User: My target is a bacterial YigZ family protein: MYSLCGEATLRVEIKKSIFIATCVPIASEDDAKAAIARLSDLSATHNCWAYRLGAVYRFNDDGEPGGSAGRPILAAIDGQSYDGVCALVVRHFGGIKLGVGGLVRAYGNTVAECLRCAPKKPIIAKSPLAFEVPFADAYSIYGIIGQNQCTKLDESYTERGSRFVLLVEDDKIDDIRRILTDATAGRVEFCEP
My starting design is a 63-residue minibinder: MSERLKRLYGEDFDEFIDWAEKKGINPFKPPGDTSSSGSYSSIEAMYSYLKEALDQFLKENKQ

Structure prediction before any mutation:
Amino acid sequence: MYSLCGEATLRVEIKKSIFIATCVPIASEDDAKAAIARLSDLSATHNCWAYRLGAVYRFNDDGEPGGSAGRPILAAIDGQSYDGVCALVVRHFGGIKLGVGGLVRAYGNTVAECLRCAPKKPIIAKSPLAFEVPFADAYSIYGIIGQNQCTKLDESYTERGSRFVLLVEDDKIDDIRRILTDATAGRVEFCEP
Amino acid sequence: MSERLKRLYGEDFDEFIDWAEKKGINPFKPPGDTSSSGSYSSIEAMYSYLKEALDQFLKENKQ
Repeated sequence: MYSLCGEATLRVEIKKSIFIATCVPIASEDDAKAAIARLSDLSATHNCWAYRLGAVYRFNDDGEPGGSAGRPILAAIDGQSYDGVCALVVRHFGGIKLGVGGLVRAYGNTVAECLRCAPKKPIIAKSPLAFEVPFADAYSIYGIIGQNQCTKLDESYTERGSRFVLLVEDDKIDDIRRILTDATAGRVEFCEP
Repeated sequence: MSERLKRLYGEDFDEFIDWAEKKGINPFKPPGDTSSSGSYSSIEAMYSYLKEALDQFLKENKQ
């Protein structure tokens, strides 16, 4: 998954219609609404858009035939593996009809190309891993943190030892749990995150 | 689904849309879907339909 580093735009002409895609990073639905309001061109024939923010998504065909604009835009965002993106395409009709297939291509390809070429950062999904170890094992935890490039979010003392909260990449959690168990000979106790 | 979407927007997109037109379908609009804006239930139906169409396209054209 990627996050978009900044606003990206691409202009294409297809059968004399002008399509101007603008993709912006969003952190909330309010950001998406603000982007749509700012980027919409009321003089244009259509202002079609979609956004994705985690499990939240919306799209709008703005008078284009159903399934020809908003859904291709959303599929392009998802197909480029972005999260937290709003894409809006301003269309100025050029006098030549494109048909439904032509519209699907125009909206889908323009947004996909815009996002493919845009500066982006990998989103590395991470989760907190909370656990407690006896005091004698605490020193080993620092080595494990360094060797596995985990982030320590918190460290505190309990009556039985040291409590740690690490930020661990989701795809590494099972490996880190195993490493912690092996390094402490099973003395580690995992807590609810 | 993201793996299929990634493949779609690689180098096959225009060919896939041409294939869909010859079949008389819009792979982004399941039959009976009248939505012009998306909700959870309509996008899941769309992605299920798109997956089926893409799988058929690949079977027929990328053997």
Where does it sit?

Model: The binder's first helix lies against a helical surface that includes target Ala75, Val104 and Arg105. A long binder loop runs past target Gly67 and Arg71 to the strand around Phe59, and the second helix meets target Tyr57, Leu74 and Asp78. All structures and outcomes here are computed predictions, not measurements.

User: Does the first step, Ser36Thr with Ile43Val, compromise recognition of the target?

Model: No, predicted recognition improves, making this the incumbent, the design that further mutations build on. In the loop, Thr36 keeps serine's backbone hydrogen bond to target Asp61. In the second helix, Val43 trades isoleucine's packing against target Tyr57 and Leu74 for a backbone hydrogen bond to Tyr57, while binder Met46 takes up that packing. The smaller side chain may let the helix settle differently, but neither mutation is tested alone.

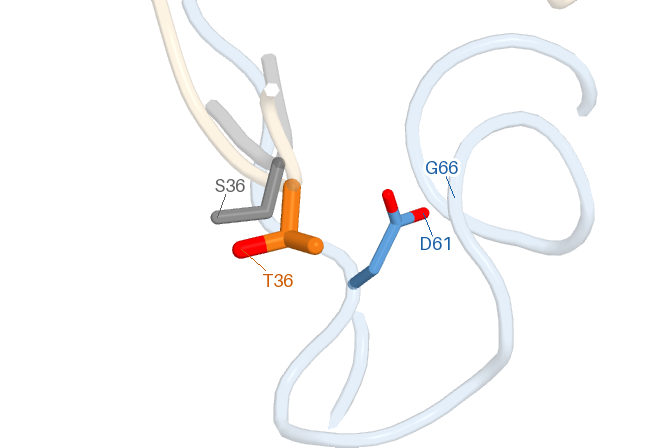
Ser36Thr is shown near target Asp61 and Gly66, with the old side chain gray, the new one orange and target residues blue. Each close-up shows one of several predicted models, with close polar atoms joined by dashes; the text follows the consensus of the predictions, so the two can differ.

User: Does the Leu5Met and Ser37Phe variant enhance binding?

Model: No, it sharply reduces predicted binding. Position 5, in the first helix, shifts from target Asp78 to Ala75, and loop position 37 leaves target Asn60 for Trp49. Binder Thr36 loses its backbone bond to target Asp61, suggesting that the bulky ring displaces the loop.

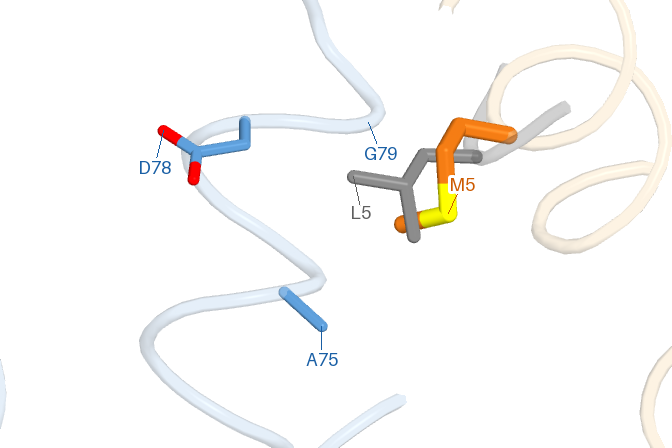
Leu5Met is shown with target Ala75, Asp78 and Gly79.

User: Would ordering Leu5Arg with Asp33Glu give me a better binder than I have now?

Model: No, a far worse one is predicted. Leu5 rests against target Asp78, whereas Arg5 finds no stable partner. In the loop, Glu33 preserves aspartate's salt bridge to target Arg71. Binder Tyr9 loses contact with target Ala76 and Ala112, so the first helix may be less well seated.

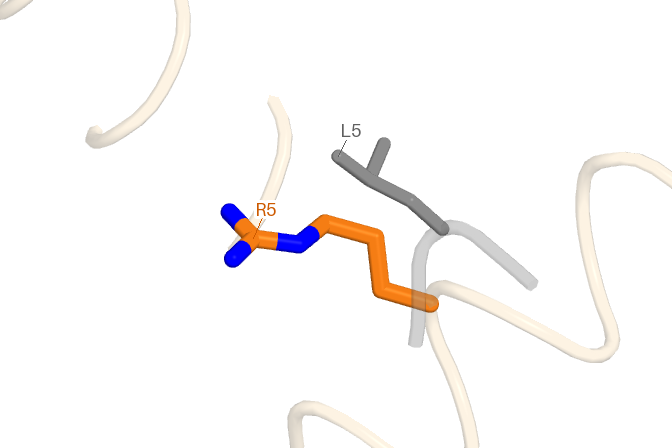
Leu5Arg is shown with the old binder overlaid on the new pose and no target residue near enough to draw.

User: Do Lys29Leu and Ser35Lys compromise recognition?

Model: No, modelled recognition improves, and both loop mutations join the incumbent. Leu29 touches target Gly66, as lysine did. Ser35 hydrogen-bonds to target Arg71; Lys35 does so through its backbone and also lies against target Phe59. Extra nonpolar contact may help, though the credit belongs to the pair.

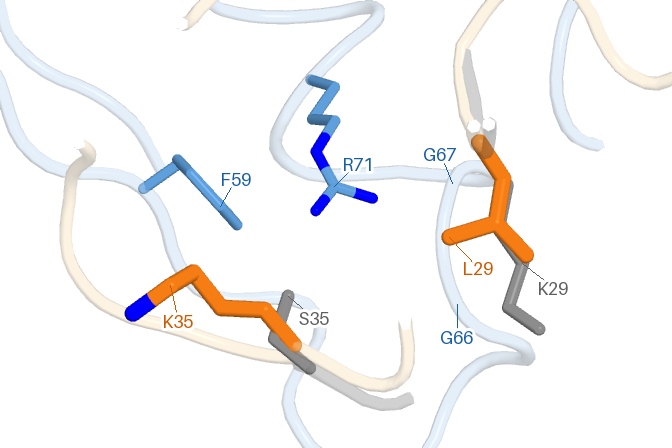
Ser35Lys and Lys29Leu are shown with target Phe59, Gly66, Gly67 and Arg71.

User: Does combining Gly10Asn, Ser37Glu, Ser42Asp and Asn61Val enhance binding?

Model: Yes, it enhances predicted binding, and all four carry forward. In the first helix, Asn10 hydrogen-bonds to target Gln80 and Arg116, where glycine had no lasting contact. Glu37 adds a hydrogen bond to serine's contact with target Asn60. In the second helix, Asp42 exchanges a backbone bond to target Tyr57 for packing against Phe59. Binder position 61 stays off the interface. The new polar contacts plausibly contribute, but none is isolated.

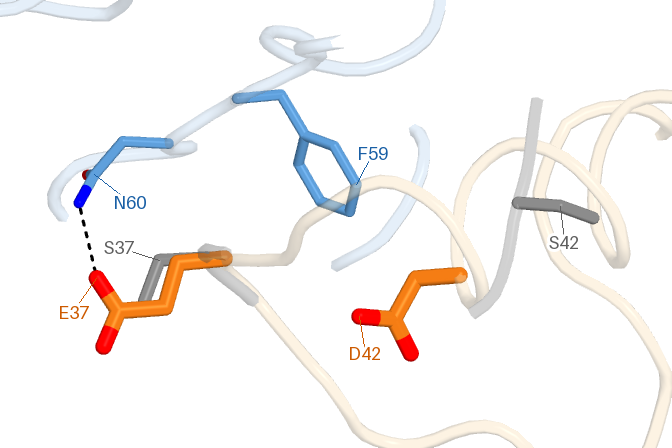
Ser37Glu and Ser42Asp are shown with target Phe59 and Asn60.

User: Would ordering Phe28Arg with Thr36Arg give me a better binder?

Model: No, the prediction is far worse. In the incumbent's loop, Phe28 nestles among target Gly67, Arg71, Pro72, Ala75 and Val104, and Thr36 pairs with the backbone of target Asp61. The variant cannot be placed reliably, so its contacts are unknown. Putting positive charge into a largely nonpolar site beside target Arg71 is a likely liability.

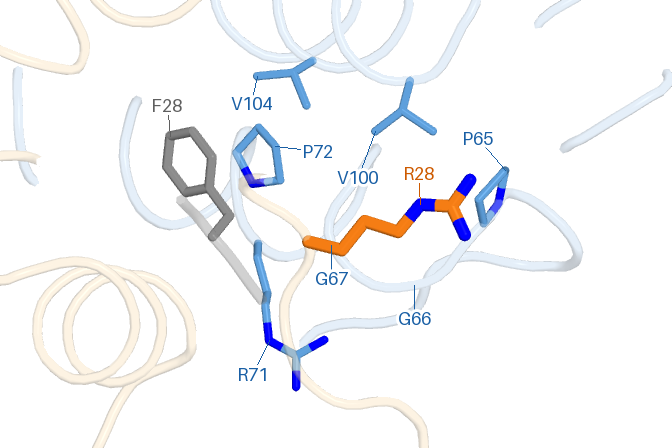
Phe28Arg is overlaid on the earlier pose, among target residues including Gly67, Arg71, Pro72 and Val104.

User: Do Phe28Tyr and Val43Gln compromise recognition?

Model: Yes, predicted recognition is badly compromised. Tyr28 keeps phenylalanine's neighbours but loses the backbone bond to target Arg71. Val43, which in this incumbent packs against target Tyr57, Phe59 and Leu74, becomes a glutamine that only grazes target Arg52, Tyr57 and Asp78. A polar amide probably suits that hydrophobic patch poorly, though this step cannot apportion the loss.

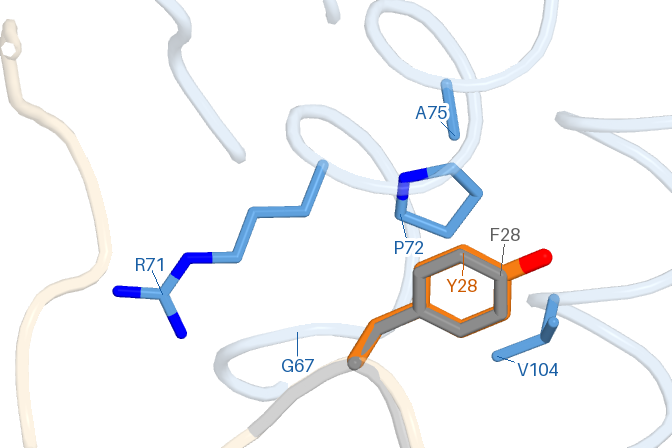
Phe28Tyr is shown with target Gly67, Arg71, Pro72, Ala75 and Val104.

User: Does the variant with Tyr9Glu, Phe13Leu, Ile17Val and Leu29Ser enhance binding?

Model: No, computed binding falls steeply, and no trustworthy pose emerges. The incumbent's Tyr9 hydrogen-bonds to the backbone of target Pro72 and covers Ala75, Ala76, Gly108 and Ala112. Binder Phe13 and Ile17 cover target Val104 and Arg105, while Leu29 lies over target Gly66 and Gly67. Smaller or more polar replacements presumably strip away much of this packing.

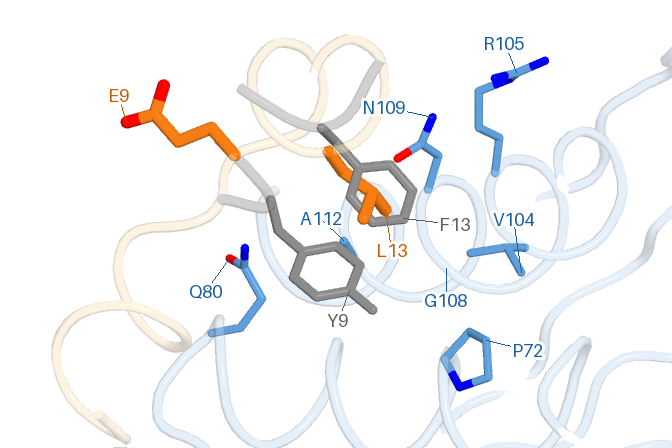
Tyr9Glu and Phe13Leu are shown with target residues including Pro72, Val104, Arg105 and Ala112.

User: Would ordering Gly38Trp with Met46Asp give me a better binder?

Model: No, a worse binder is expected. Loop residue Gly38 pairs with the backbone of target Phe59; tryptophan instead leans on target Glu29, Val56 and Arg58. In the second helix, Asp46 gives up methionine's contact with target Arg71 and hydrogen-bonds to Tyr57. Binder Thr36 also lets go of target Asp61, so the new contacts seem not to repay the lost backbone pairing.

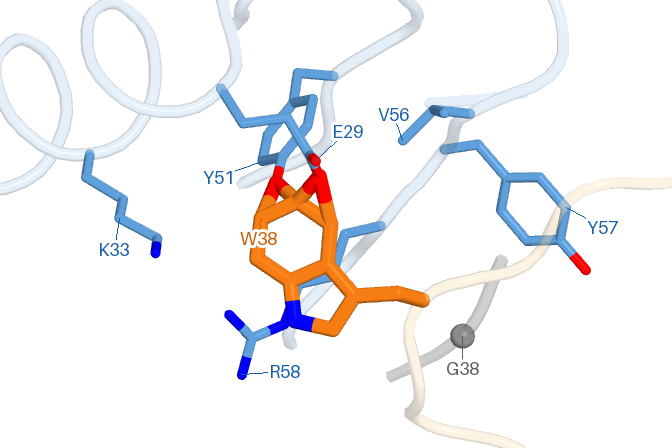
Gly38Trp is shown near target Glu29, Val56 and Arg58, with the old binder overlaid on the new pose.

User: Do Asn26Leu and Glu37Tyr compromise recognition?

Model: Yes, severely, in the prediction. Loop residue Asn26 hydrogen-bonds to the backbone of target Gly67 and touches Val100. Leucine's side chain cannot make that bond and only brushes the valine. Tyr37 loses glutamate's hold on target Asn60, and binder Thr36 separates from target Asp61. Both mutations remove polar links that may position the loop.

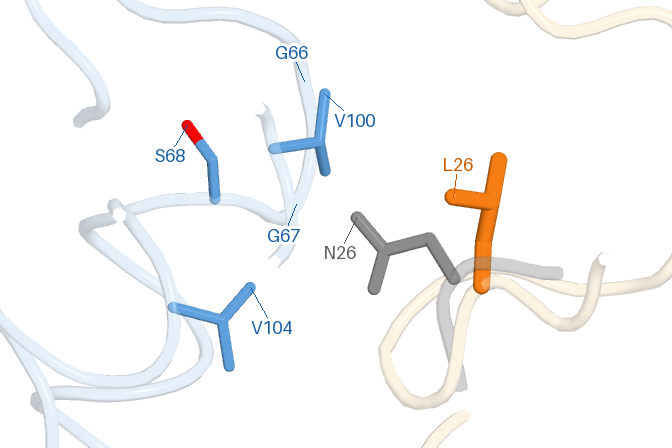
Asn26Leu is shown with target Gly66, Gly67, Ser68, Val100 and Val104.

User: Does Phe28Tyr alone enhance binding?

Model: No, it reduces predicted binding. The ring still meets target Arg71, Pro72, Ala75 and Val104, but its Gly67 contact and the backbone bond to Arg71 disappear, as does binder Asn10's bond to target Gln80. The site seems to accommodate an added hydroxyl poorly. The drop is smaller than with Val43Gln included, suggesting that glutamine carries its own cost.

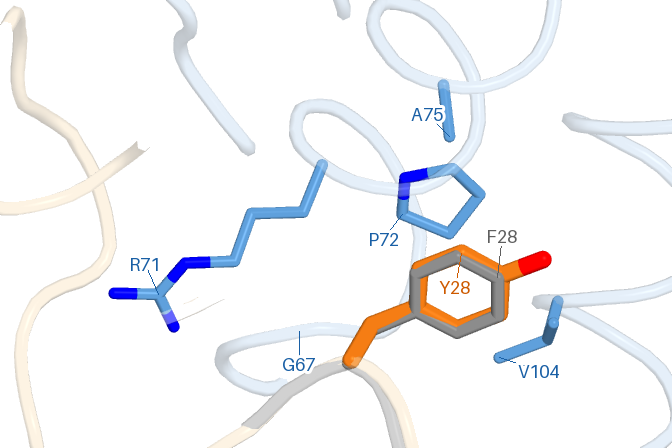
Phe28Tyr is shown amid target Gly67, Arg71, Pro72, Ala75 and Val104.

User: Would ordering Asp33Asn with Glu37Asp give me a better binder?

Model: No, it is predicted to be much worse. Neutral Asn33 reduces the salt bridge with target Arg71 to a hydrogen bond. The shorter Asp37 loses target Asn60 and merely skims Arg58 and Phe59, and binder Thr36 loses its backbone bond to target Asp61. These mutations look conservative, but charge, reach or both appear to matter.

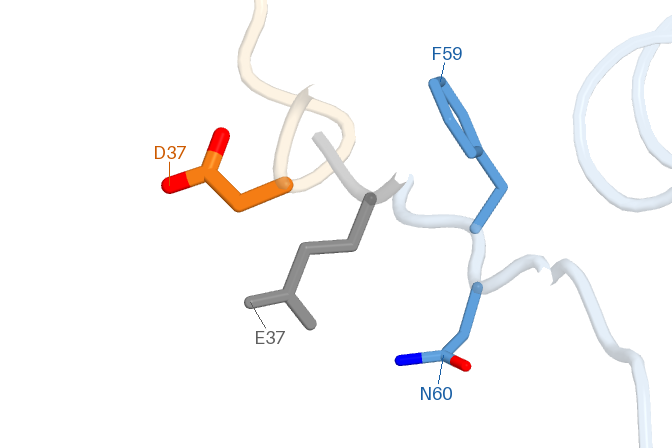
Glu37Asp is shown with target Phe59 and Asn60.

User: Do Leu5Asn, Leu29Tyr, Val43Leu and Met46Tyr compromise recognition?

Model: Yes, modelled recognition suffers greatly. Asn5 loses leucine's packing against target Ala75 and Asp78, while Tyr29 stays over target Gly66 and Gly67. Leu43 retains only target Tyr57 from valine's patch, and Tyr46 spreads beyond target Arg71 onto Tyr57 and Leu74. Binder Tyr9 also loses its bond to target Pro72. Crowding at the second helix and loosening at the first could both contribute.

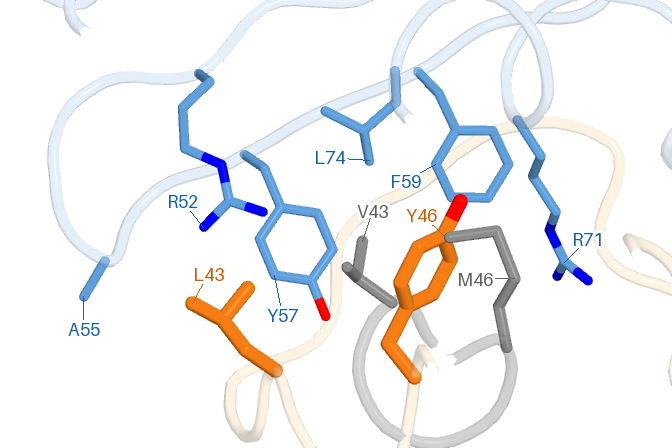
Val43Leu and Met46Tyr are shown near target Tyr57, Phe59, Arg71 and Leu74, with the old binder overlaid on the new pose.

User: Does the Leu5Tyr and Met46Arg variant enhance binding?

Model: No, expected binding is much weaker. Tyr5 gives up target Ala75 and Asp78 for a glancing contact with Gly79. Where Met46 lay against target Arg71, Arg46 brings a like charge close, which probably adds repulsion to the lost packing.

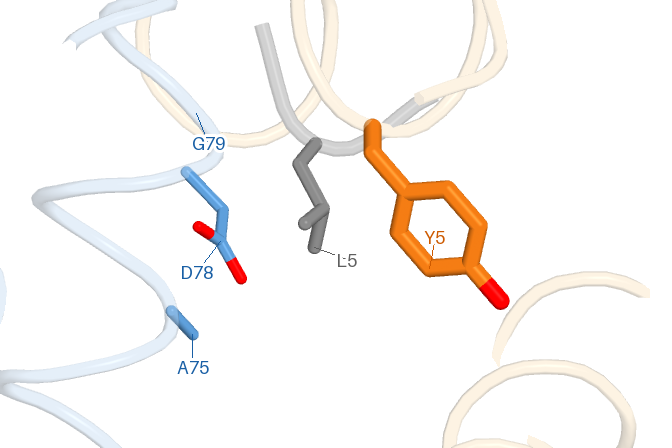
Leu5Tyr is shown with target Ala75, Asp78 and Gly79.

User: Would ordering Tyr40Arg give me a better binder?

Model: Yes, a better binder is predicted, and it becomes the incumbent. At the start of the second helix, Tyr40 rests against target Tyr57. Arg40 keeps that contact, adds a backbone-to-backbone hydrogen bond there and reaches target Ala55. No salt bridge appears, so the gain may come from a flexible side chain letting the backbones pair.

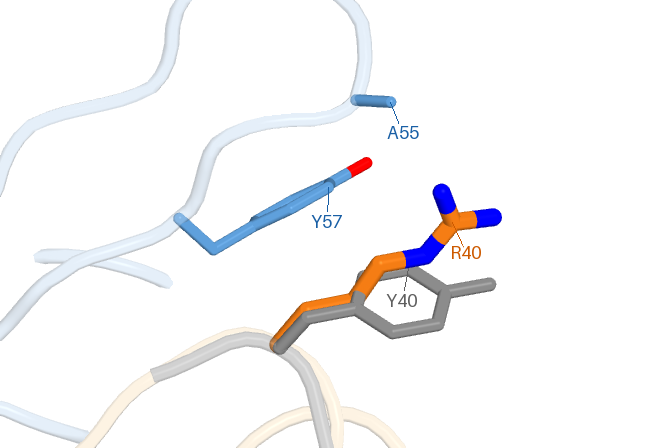
Tyr40Arg is shown with target Ala55 and Tyr57.

User: Which design is best overall?

Model: The incumbent carrying Gly10Asn, Lys29Leu, Ser35Lys, Ser36Thr, Ser37Glu, Tyr40Arg, Ser42Asp, Ile43Val and Asn61Val. It is predicted to be far better than the start, with a confidently modelled interface.

Its sequence is: MSERLKRLYNEDFDEFIDWAEKKGINPFLPPGDTKTEGSRSDVEAMYSYLKEALDQFLKEVKQ

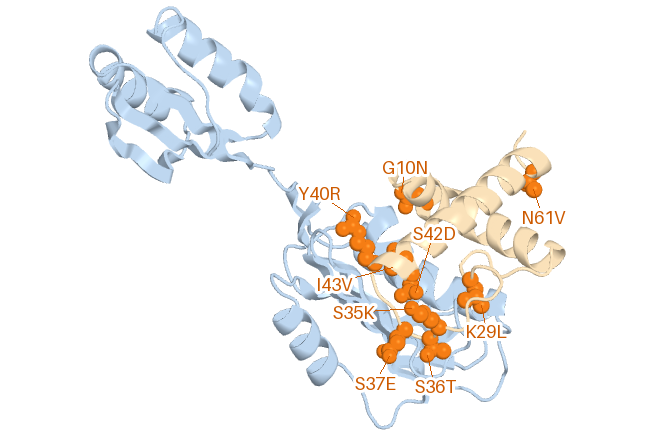
The final complex is shown with the target pale blue, the binder pale orange and side chains that differ from the start as orange spheres.

User: What does this target want from a binder?

Model: The predictions favor a first helix with aromatic and aliphatic packing from Leu5, Tyr9, Phe13 and Ile17. Beside these, binder Asn10 bonds to target Gln80 and Arg116, and binder Asp14, Asp18 and Glu21, never varied, pair with target Arg105.

In the binder's loop, they favor phenylalanine at 28, a hydrogen-bonding side chain at 26, negative charge at 33 for target Arg71, and glutamate's reach at 37. Small residues at 36 and 38 pair with the target's backbone. In the second helix, they favor arginine over tyrosine at 40, compact valine at 43 and uncharged methionine at 46, with Tyr47 bonding to target Asp78.

Only Phe28Tyr and Tyr40Arg are isolated, so the other preferences are inferred from contacts and combinations. On that evidence, the predictions argue against replacing Leu5, shrinking the first helix's packing residues, adding polarity at 28 or 43, putting arginine at 46, or disturbing the loop's backbone pairing with bulky rings.